# Shaping a minibinder against an SGNH hydrolase-type esterase

The target is an SGNH hydrolase-type esterase domain-containing protein from Acidobacteriota, and the sequence shown may be a single domain of it. Its binding site comprises a largely hydrophobic strand with neighbouring helices and loops. A 78-residue minibinder pairs its first strand with that target strand and lays its helix along the target's C-terminal helix.

Target sequence: MVNLGISGATSEGGAARVDSAAALKPEIVILELGGNDGLRGLPLKTTRQNLEQIIVTFQRSGAKVVLAGMTLPPNYGPDYIREFEKIYRELAAKYNVKLIPFLLSDIVTRDLRYLQPDGIHPTAEGNKIVAGTVLRAIKPLL

Starting binder: QEEEEEEAEELLFLLALLLRERVKSRGGTMRIIVVTESSIILAVARVDEEGEFEVRLYRLDDDGDRLREVEVRRRRRR

Predicted structure:
């Protein structure tokens, strides 16, 4: 089943545009994809294949790729969540790319001041923490 | 979706600023891409002819054919 109203919101959309993005010759690429695939129950094999294509395409263009780990809400059950997260660990190991484990974990588990009152958006201080996490991941690649 | 794009833009801008000294010491241009579920955003960080550090952000359109410069928002309501 394909949801055309949000087709650009999944890993398939990223895979469809990756050649154009790689042609820009980025030095560093940060991939924050796959969460919506899991939320919509798309086949994990397909999600893995799309992420793999994206990683390989950017690497072939000369980019250093950083993969942002993704997770799912608790209602998906721990075994399914574990298999989803495993995609990220396995791809990072297979292609020797830097993995940032669950990008927001430093925010969600720390302190309410890092989330806005709506509980879903980082505050300005929270965004600085996220940026620091990403910077630590990319500094060795420079 | 729109908030996702704004968060990715802000993150990439902050990241480019944190890399300022490396860009200044190396010279030239650094290109960084963030690929999110809804957008592909390019940051181009460089030092201009006058020695000033500059970051420009661009969004790749849905078809992947064009880059459109994104105005950096300095403040957001929380």
């Amino acid at each position: 089943m394909v949801n055309l109203g949000i087709s650009g919101a999944t890993s398939e959309g990223g895979a469809a545009r990756v050649d154009s993005a790689a042609a820009l010759k980025p030095e560093i690429v940060i991939l924050e994809l796959g969460g919506n695939d899991g939320l919509r129950g798309l086949p994990l094999k397909t999600t893995r294949q799309n992420l793999e294509q994206i990683i390989v395409t950017f690497q072939r263009s000369g980019a250093k790729v950083v993969l942002a780990g993704m997770t799912l809400p608790p209602n998906y059950g721990p075994d399914y969540i574990r298999e989803f997260e495993k995609i990220y660990r396995e791809l990072a190991a297979k292609y020797n790319v830097k993995l940032i484990p669950f990008l927001l974990s430093d925010i969600v588990t720390r302190d309410l001041r890092y989330l806005q009152p709506d509980g879903i958006h980082p505050t300005a201080e929270g965004n600085k923490i996220v940026a620091g996490t990403v910077l630590r991941a990319i500094k060795p690649l420079l | 979706q729109e908030e996702e794009e704004e968060e990715a833009e802000e993150l990439l801008f902050l990241l480019a600023l944190l890399l300022r000294e490396r860009v200044k010491s190396r010279g030239g241009t650094m290109r960084i891409i963030v690929v999110t579920e809804s957008s592909i955003i390019l940051a181009v960080a460089r030092v201009d002819e006058e020695g000033e550090f500059e970051v420009r952000l661009y969004r790749l359109d849905d078809d992947g054919d064009r880059l459109r410069e994104v105005e950096v928002r300095r403040r957001r309501r929380r």

All structures and binding outcomes here are computed from models, not measured. Each design mutates the parent sequence, meaning the best binder so far.

## The binder's helix and the loop after its first strand

Design 1. Binder Glu10 grazes target Asn127, while binder Glu37 touches target Leu33 and hydrogen-bonds to Ala9, Gly35 and Asn36. Suppose Glu10Met and Glu37Asp are introduced. What happens to binding?

Result: It likely improves, and both mutations are carried forward. Met10 still only grazes target Asn127. Binder Asp37 hydrogen-bonds to the backbone of target Gly34 and Asn36, despite lying near the target's own Asp37. The shorter acid may suit this loop, but neither mutation can be credited alone.

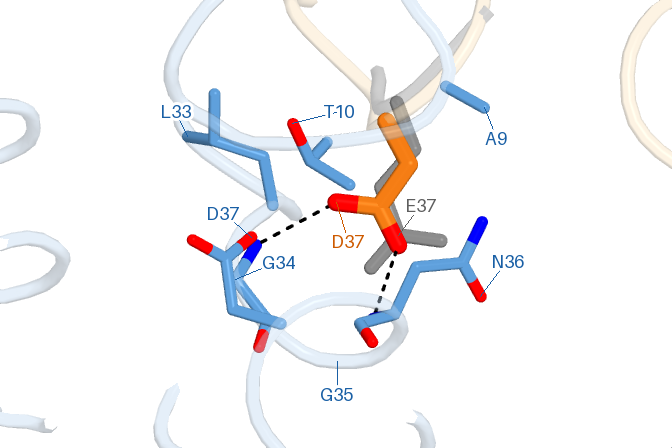
Glu37Asp near target Ala9 and Leu33 through Asp37, with the old side chain gray, the new one orange and target residues blue. Throughout, dashed lines are the polar contacts of just the one model drawn; the discussion ignores those that don't recur across predictions.

Design 2. Binder Leu19 rests against target Leu135 and Leu142. In which direction does Leu19Tyr shift predicted affinity?

Result: Downward; affinity likely drops. Tyr19 finds no steady partner, and binder Leu11, Leu14 and Leu15 lose contacts. The bulky ring probably disturbs how the two helices meet.

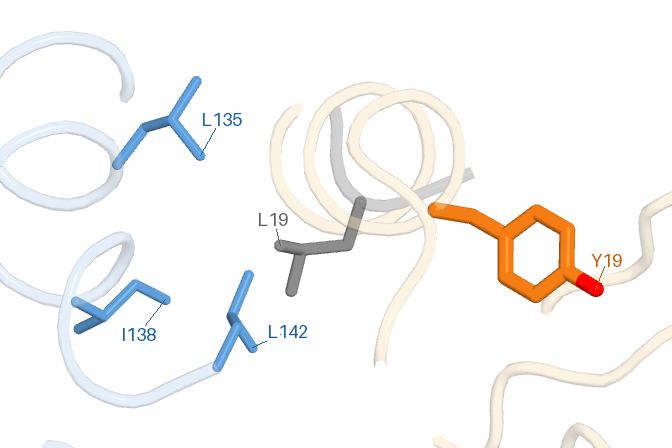
Leu19Tyr with target Leu135, Ile138 and Leu142.

Design 3. Binder Thr36 brushes target Glu32 and Leu33, and binder Ile40, on the second strand, meets target Arg17 and Ala21. Would Thr36Ala with Ile40Tyr bind any differently from the parent sequence?

Result: Yes, far more weakly, by prediction. Ala36 skims target Glu32. Tyr40 keeps the old partners, reaches target Phe58 and hydrogen-bonds to the backbone of Gly14, but binder Leu11, Leu14 and Leu15 lose contacts. Accommodating the ring may shift the whole binder, although Thr36Ala could contribute.

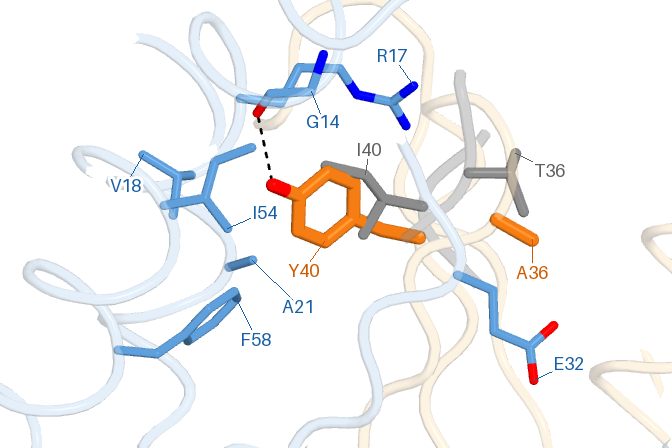
Ile40Tyr and Thr36Ala with target Gly14, Arg17, Ala21, Glu32 and Phe58.

## The paired strands and the helix face

Design 4. On the first strand, binder Ile33 nestles among target Ala21, Leu24, Pro26, Val29 and Phe58. The backbone of binder loop residue Gly64 hydrogen-bonds to target Ser20. Relative to the parent sequence, would Ile33Asn with Gly64Lys be expected to raise or lower binding?

Result: Lower it greatly, most likely. Asn33 preserves the backbone pairing but loses target Ala21, Leu24 and Phe58, and Lys64 has no lasting contact. A polar amide probably suits this hydrophobic pocket poorly, though losing the flexible glycine may also matter.

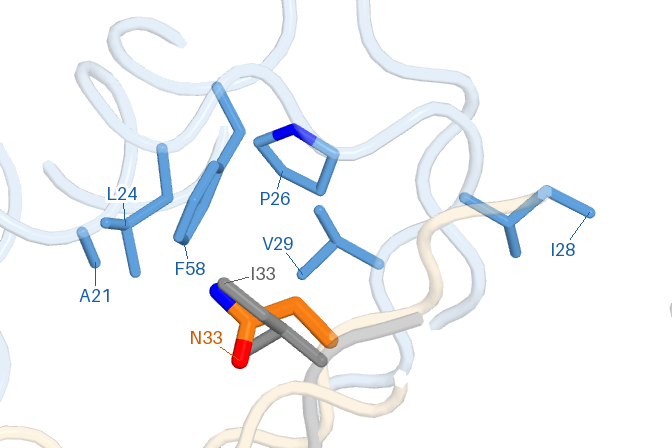
Ile33Asn with target Ala21, Leu24, Pro26, Val29 and Phe58.

Design 5. On the helix, binder Leu14 touches target Lys128 and Ala131. Does Leu14Phe make the modelled binder stickier?

Result: Yes, it is predicted to be stickier, and Leu14Phe joins the parent sequence. Phe14 lies against target Asn127 and Lys128. On the strand, binder Met30 now touches target Glu27, and binder Arg31 regains a backbone bond to target Ile28. The flat ring plausibly offers a broader surface to the side chains beside it.

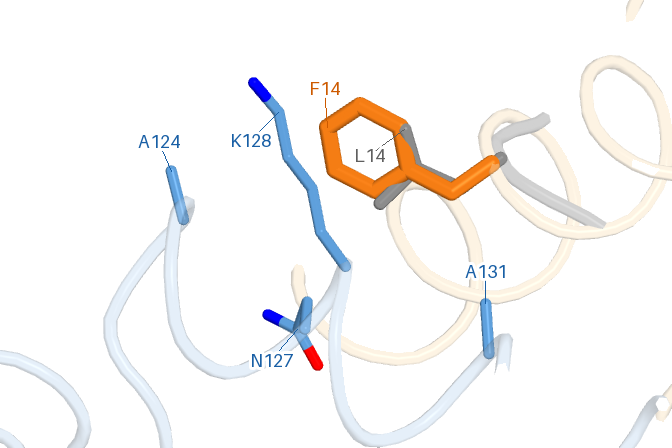
Leu14Phe with target Ala124, Asn127, Lys128 and Ala131.

Design 6. One helical turn along, binder Leu18 covers target Ala131 and Leu135. Suppose Leu18Asn is introduced. What happens to binding?

Result: It probably weakens. Asn18 retains only target Leu135, and binder Glu7, Met10 and Phe14 lose contacts. This nonpolar patch likely offers an amide little in exchange for the water it sheds.

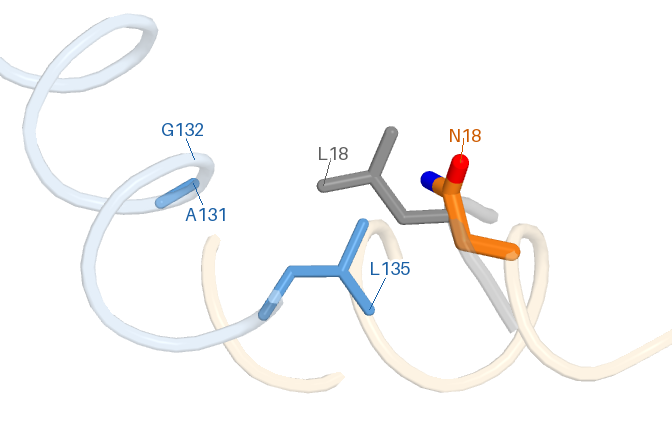
Leu18Asn with target Ala131, Gly132 and Leu135.

Design 7. Binder Glu7, early in the helix, lies against target His121 and Pro122, while binder Ile33 fills the pocket around target Val29. Which way do Glu7Arg and Ile33Leu together shift predicted affinity?

Result: Downward; affinity likely falls. Arg7 forms a salt bridge with target Glu32 and a hydrogen bond to Asn127, while binder Leu11 changes partners. Binder Leu33 loses target Leu24. Either a displaced helix or a poorer pocket fit could be responsible.

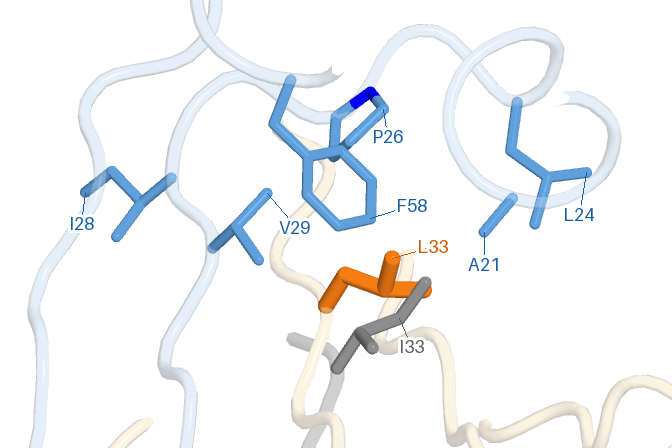
Ile33Leu with target Ala21, Leu24, Pro26, Val29 and Phe58.

Design 8. Binder Arg31 pairs through its backbone with target Glu27 and Ile28. Would Arg31Lys bind any differently from the parent sequence?

Result: No, predicted binding is essentially the same, and Arg31 stays. Lys31 keeps the pairing and adds a hydrogen bond to the backbone of target Leu24, which binder Ile33 stops touching. One long, positive side chain apparently substitutes for another.

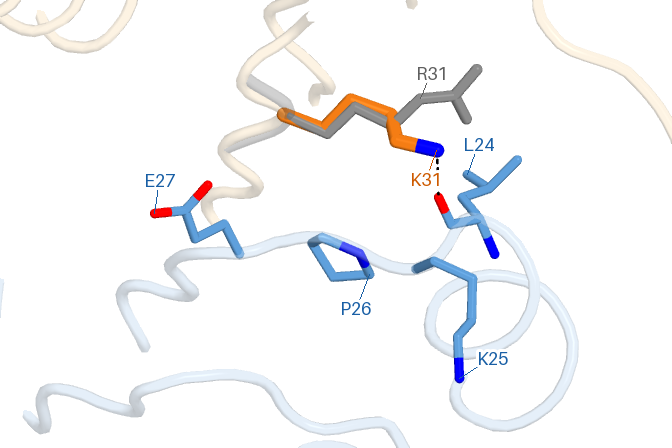
Arg31Lys with target Leu24, Lys25, Pro26 and Glu27.

Design 9. Binder Ile33 contacts target Ala21, Leu24 and the rest of its pocket, and binder loop residue Asp62 forms a salt bridge with target Arg17. Would Ile33Leu with Asp62Lys be expected to raise or lower binding?

Result: Lower it, most likely. Binder Leu33 loses target Ala21 and Leu24, and Lys62 only brushes target Arg17. Leucine branches farther from the backbone than isoleucine and may fit less snugly, but this design cannot separate that from the charge reversal.

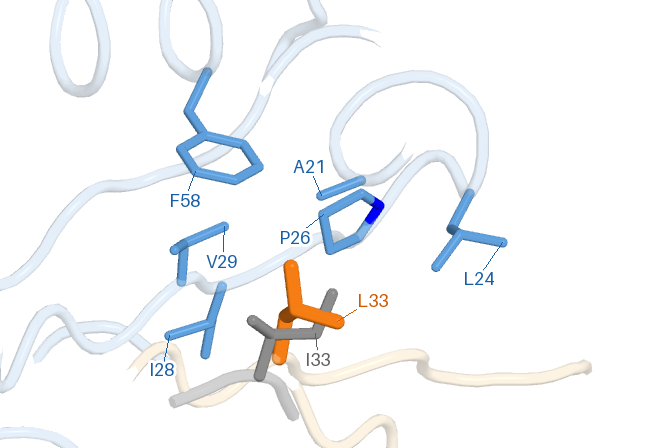
Ile33Leu amid target Ala21, Leu24, Pro26, Ile28, Val29 and Phe58.

Design 10. Binder Val34 sits against target Ile30 and Glu32, and binder Leu67, on the fourth strand, touches target Leu24. Do Val34Asn and Leu67Ile make the modelled binder stickier?

Result: No, it is predicted to be much less sticky. Asn34 trades its packing for a hydrogen bond to the backbone of target Ile30. The following binder loop gains hydrogen bonds, but the helix loses contacts. Since Ile67 still touches target Leu24, losing the nonpolar, strand-favoring valine is the likelier cause, though it is not isolated.

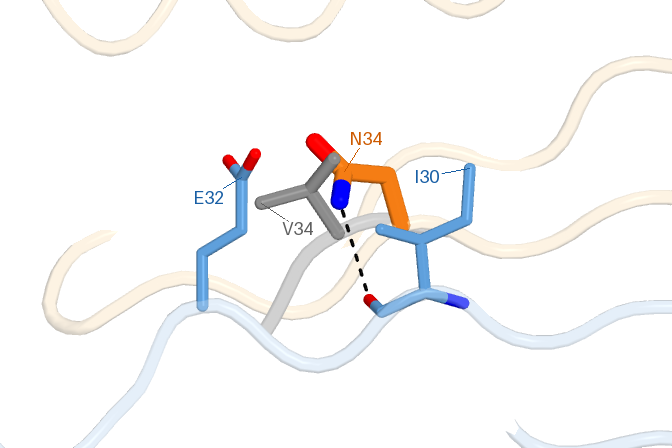
Val34Asn with target Ile30 and Glu32.

## Around the rim of the interface

Design 11. Binder Asp65 lies in a loop without a consistent target partner. Suppose Asp65His is introduced. What happens to binding?

Result: Probably little change at all, so the parent sequence stands. His65 also makes no lasting contact, which may explain the indifference. A new hydrogen bond from binder Arg31 to the backbone of target Lys25 brings no evident benefit.

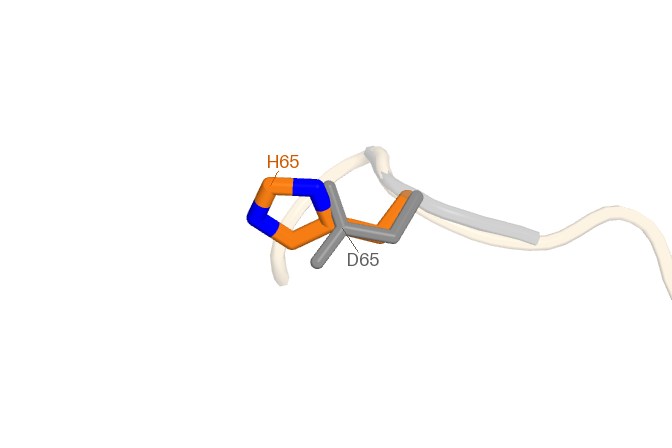
Asp65His, with no target residue near enough to draw.

Design 12. Binder Leu19 now rests against target Leu135. In which direction does Leu19Phe shift predicted affinity?

Result: Downward; affinity likely drops sharply. Phe19 meets target Ile28 and Leu142 instead, and contacts rearrange along the helix, with losses at binder Glu7, Leu11 and Phe14. Taken with Leu19Tyr, this suggests that aromatic bulk fits poorly here, with or without a hydroxyl.

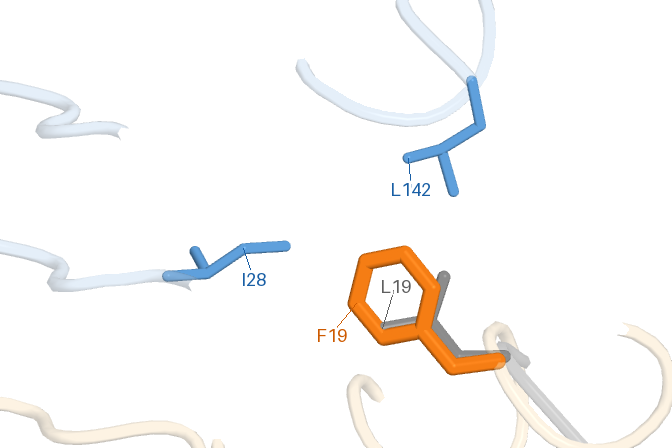
Leu19Phe with target Ile28 and Leu142, the old binder overlaid on the new pose.

Design 13. Binder Met30 touches target Glu27, and binder Arg31 pairs with target Glu27 and Ile28. Would Met30Gly with Arg31Tyr bind any differently from the parent sequence?

Result: Yes, it is expected to bind far more weakly. The binder cannot be placed reliably on the target, so contacts offer no explanation. Glycine may loosen the strand, or tyrosine may fit badly where arginine and lysine are accepted.

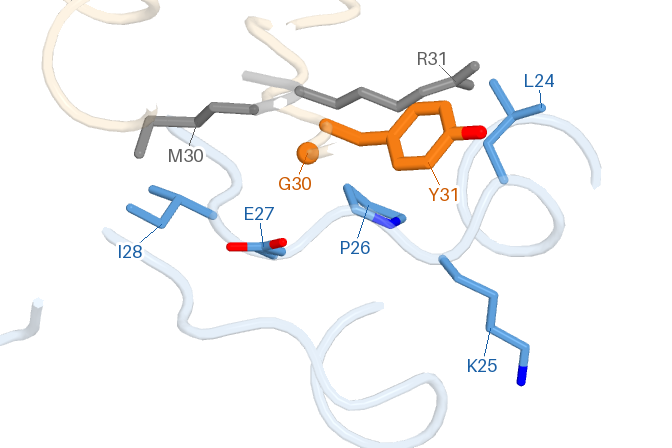
Arg31Tyr and Met30Gly with target Leu24 through Ile28.

Design 14. Binder Glu7 contacts target His121 and Pro122. Relative to the parent sequence, would Glu7Arg alone be expected to raise or lower binding?

Result: Lower it, most likely. Arg7 leaves those partners, again bridging to target Glu32 and hydrogen-bonding to Asn127. Binder Leu11 changes partners, and binder Phe14 loses target Asn127 and Lys128. The new polar bonds seem to come at the expense of helix packing.

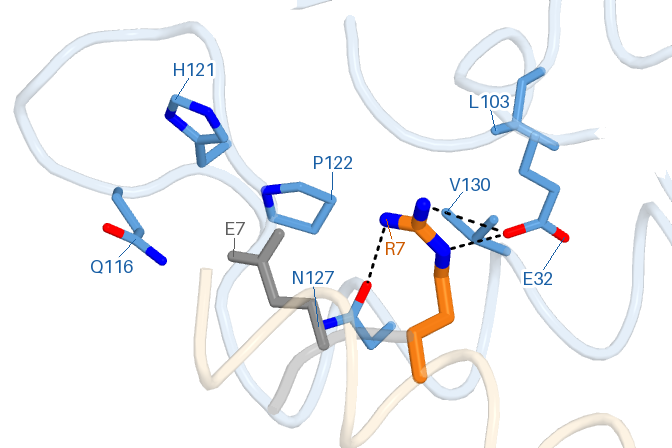
Glu7Arg with target Glu32, His121, Pro122, Asn127 and Val130.

Design 15. Binder Asp62 forms a salt bridge with target Arg17. Does Asp62Lys alone make the modelled binder stickier?

Result: No, it is predicted to be about equally sticky, and Asp62 stays. Lys62 scarcely reaches target Arg17, so the bridge appears dispensable, perhaps because water competes for these charges. This points to Ile33Leu as the likelier liability in design 9.

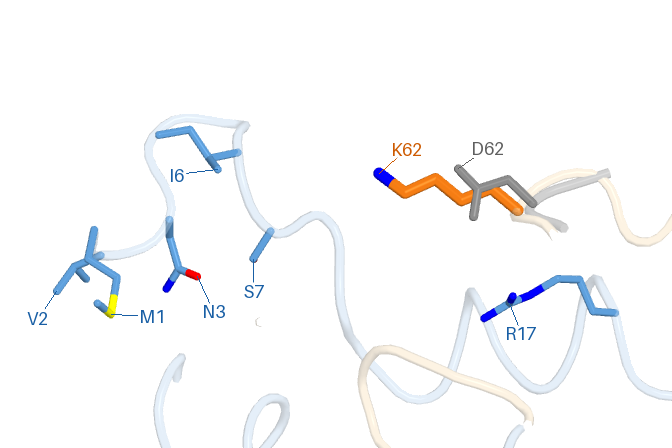
Asp62Lys with target Ile6, Ser7 and Arg17.

Design 16. Toward opposite ends of the helix, binder Glu3 lies near the like-charged target Asp118, and binder Arg22 leans on target Leu142. Suppose Glu3Ile and Arg22Pro are introduced. What happens to binding?

Result: It probably weakens. Ile3 has no steady partner. Pro22 still touches target Leu142, but binder Leu19 loses target Leu135. Proline lacks the backbone hydrogen needed for helical bonding, so distortion may outweigh any relief of repulsion, though the mutations are not tested separately.

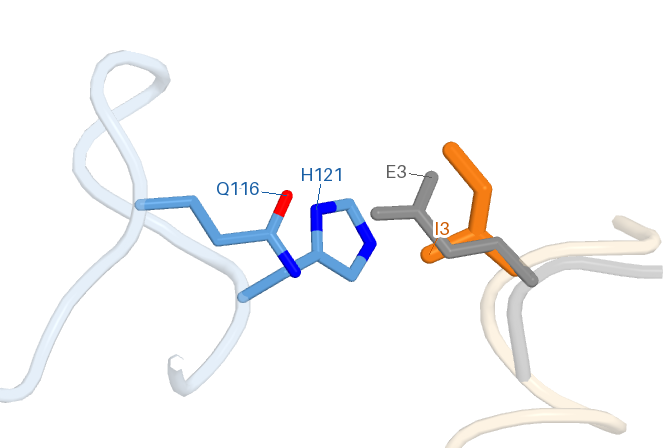
Glu3Ile with target Gln116 and His121.

## The whole interface

The best predicted binder is design 5, which carries Glu10Met, Leu14Phe and Glu37Asp and has a confidently modelled interface.

Final binder: QEEEEEEAEMLLFFLALLLRERVKSRGGTMRIIVVTDSSIILAVARVDEEGEFEVRLYRLDDDGDRLREVEVRRRRRR

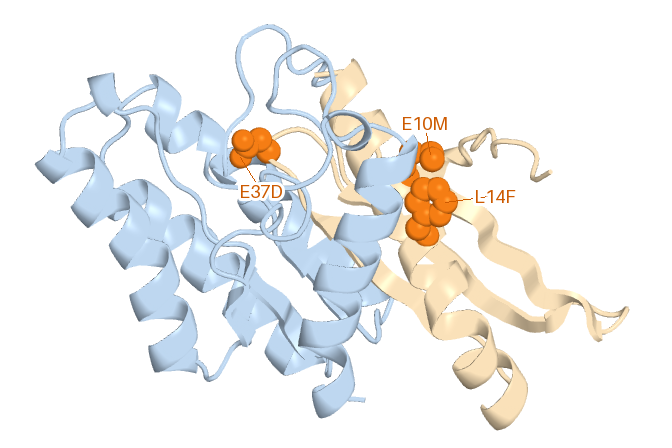
The final complex, with the target pale blue, the binder pale orange and side chains that differ from the start as orange spheres.

The predictions favor a binder strand that pairs with the target's backbone between Glu27 and Glu32 and carries nonpolar, beta-branched side chains. Binder Ile33 fills the pocket by target Ala21, Leu24 and Phe58, and binder Val34 covers target Ile30, though both preferences are inferred from paired mutations. Binder Ile32 and Val35 add contacts but are untested. Binder position 31 accepts arginine or lysine, and Asp37 in the next loop is favored in combination with Met10.

On the binder's helix, the predictions favor a hydrophobic face against target Asn127 through Ile138: phenylalanine at 14 and leucine at 18 and 19, alongside the unvaried Leu11 and Leu15. Glutamate is preferred to arginine at 7. Away from the helix, binder loop positions 62 and 65 tolerate the mutations tried.

The predictions argue against aromatic rings at binder position 19 and asparagine at 18. Less certainly, they disfavor asparagine at 33 or 34, leucine at 33, tyrosine at 40, proline at 22, and glycine at 30 combined with tyrosine at 31. Against this target, an added hydrogen bond or salt bridge seems a poor trade when the helix loses its close fit.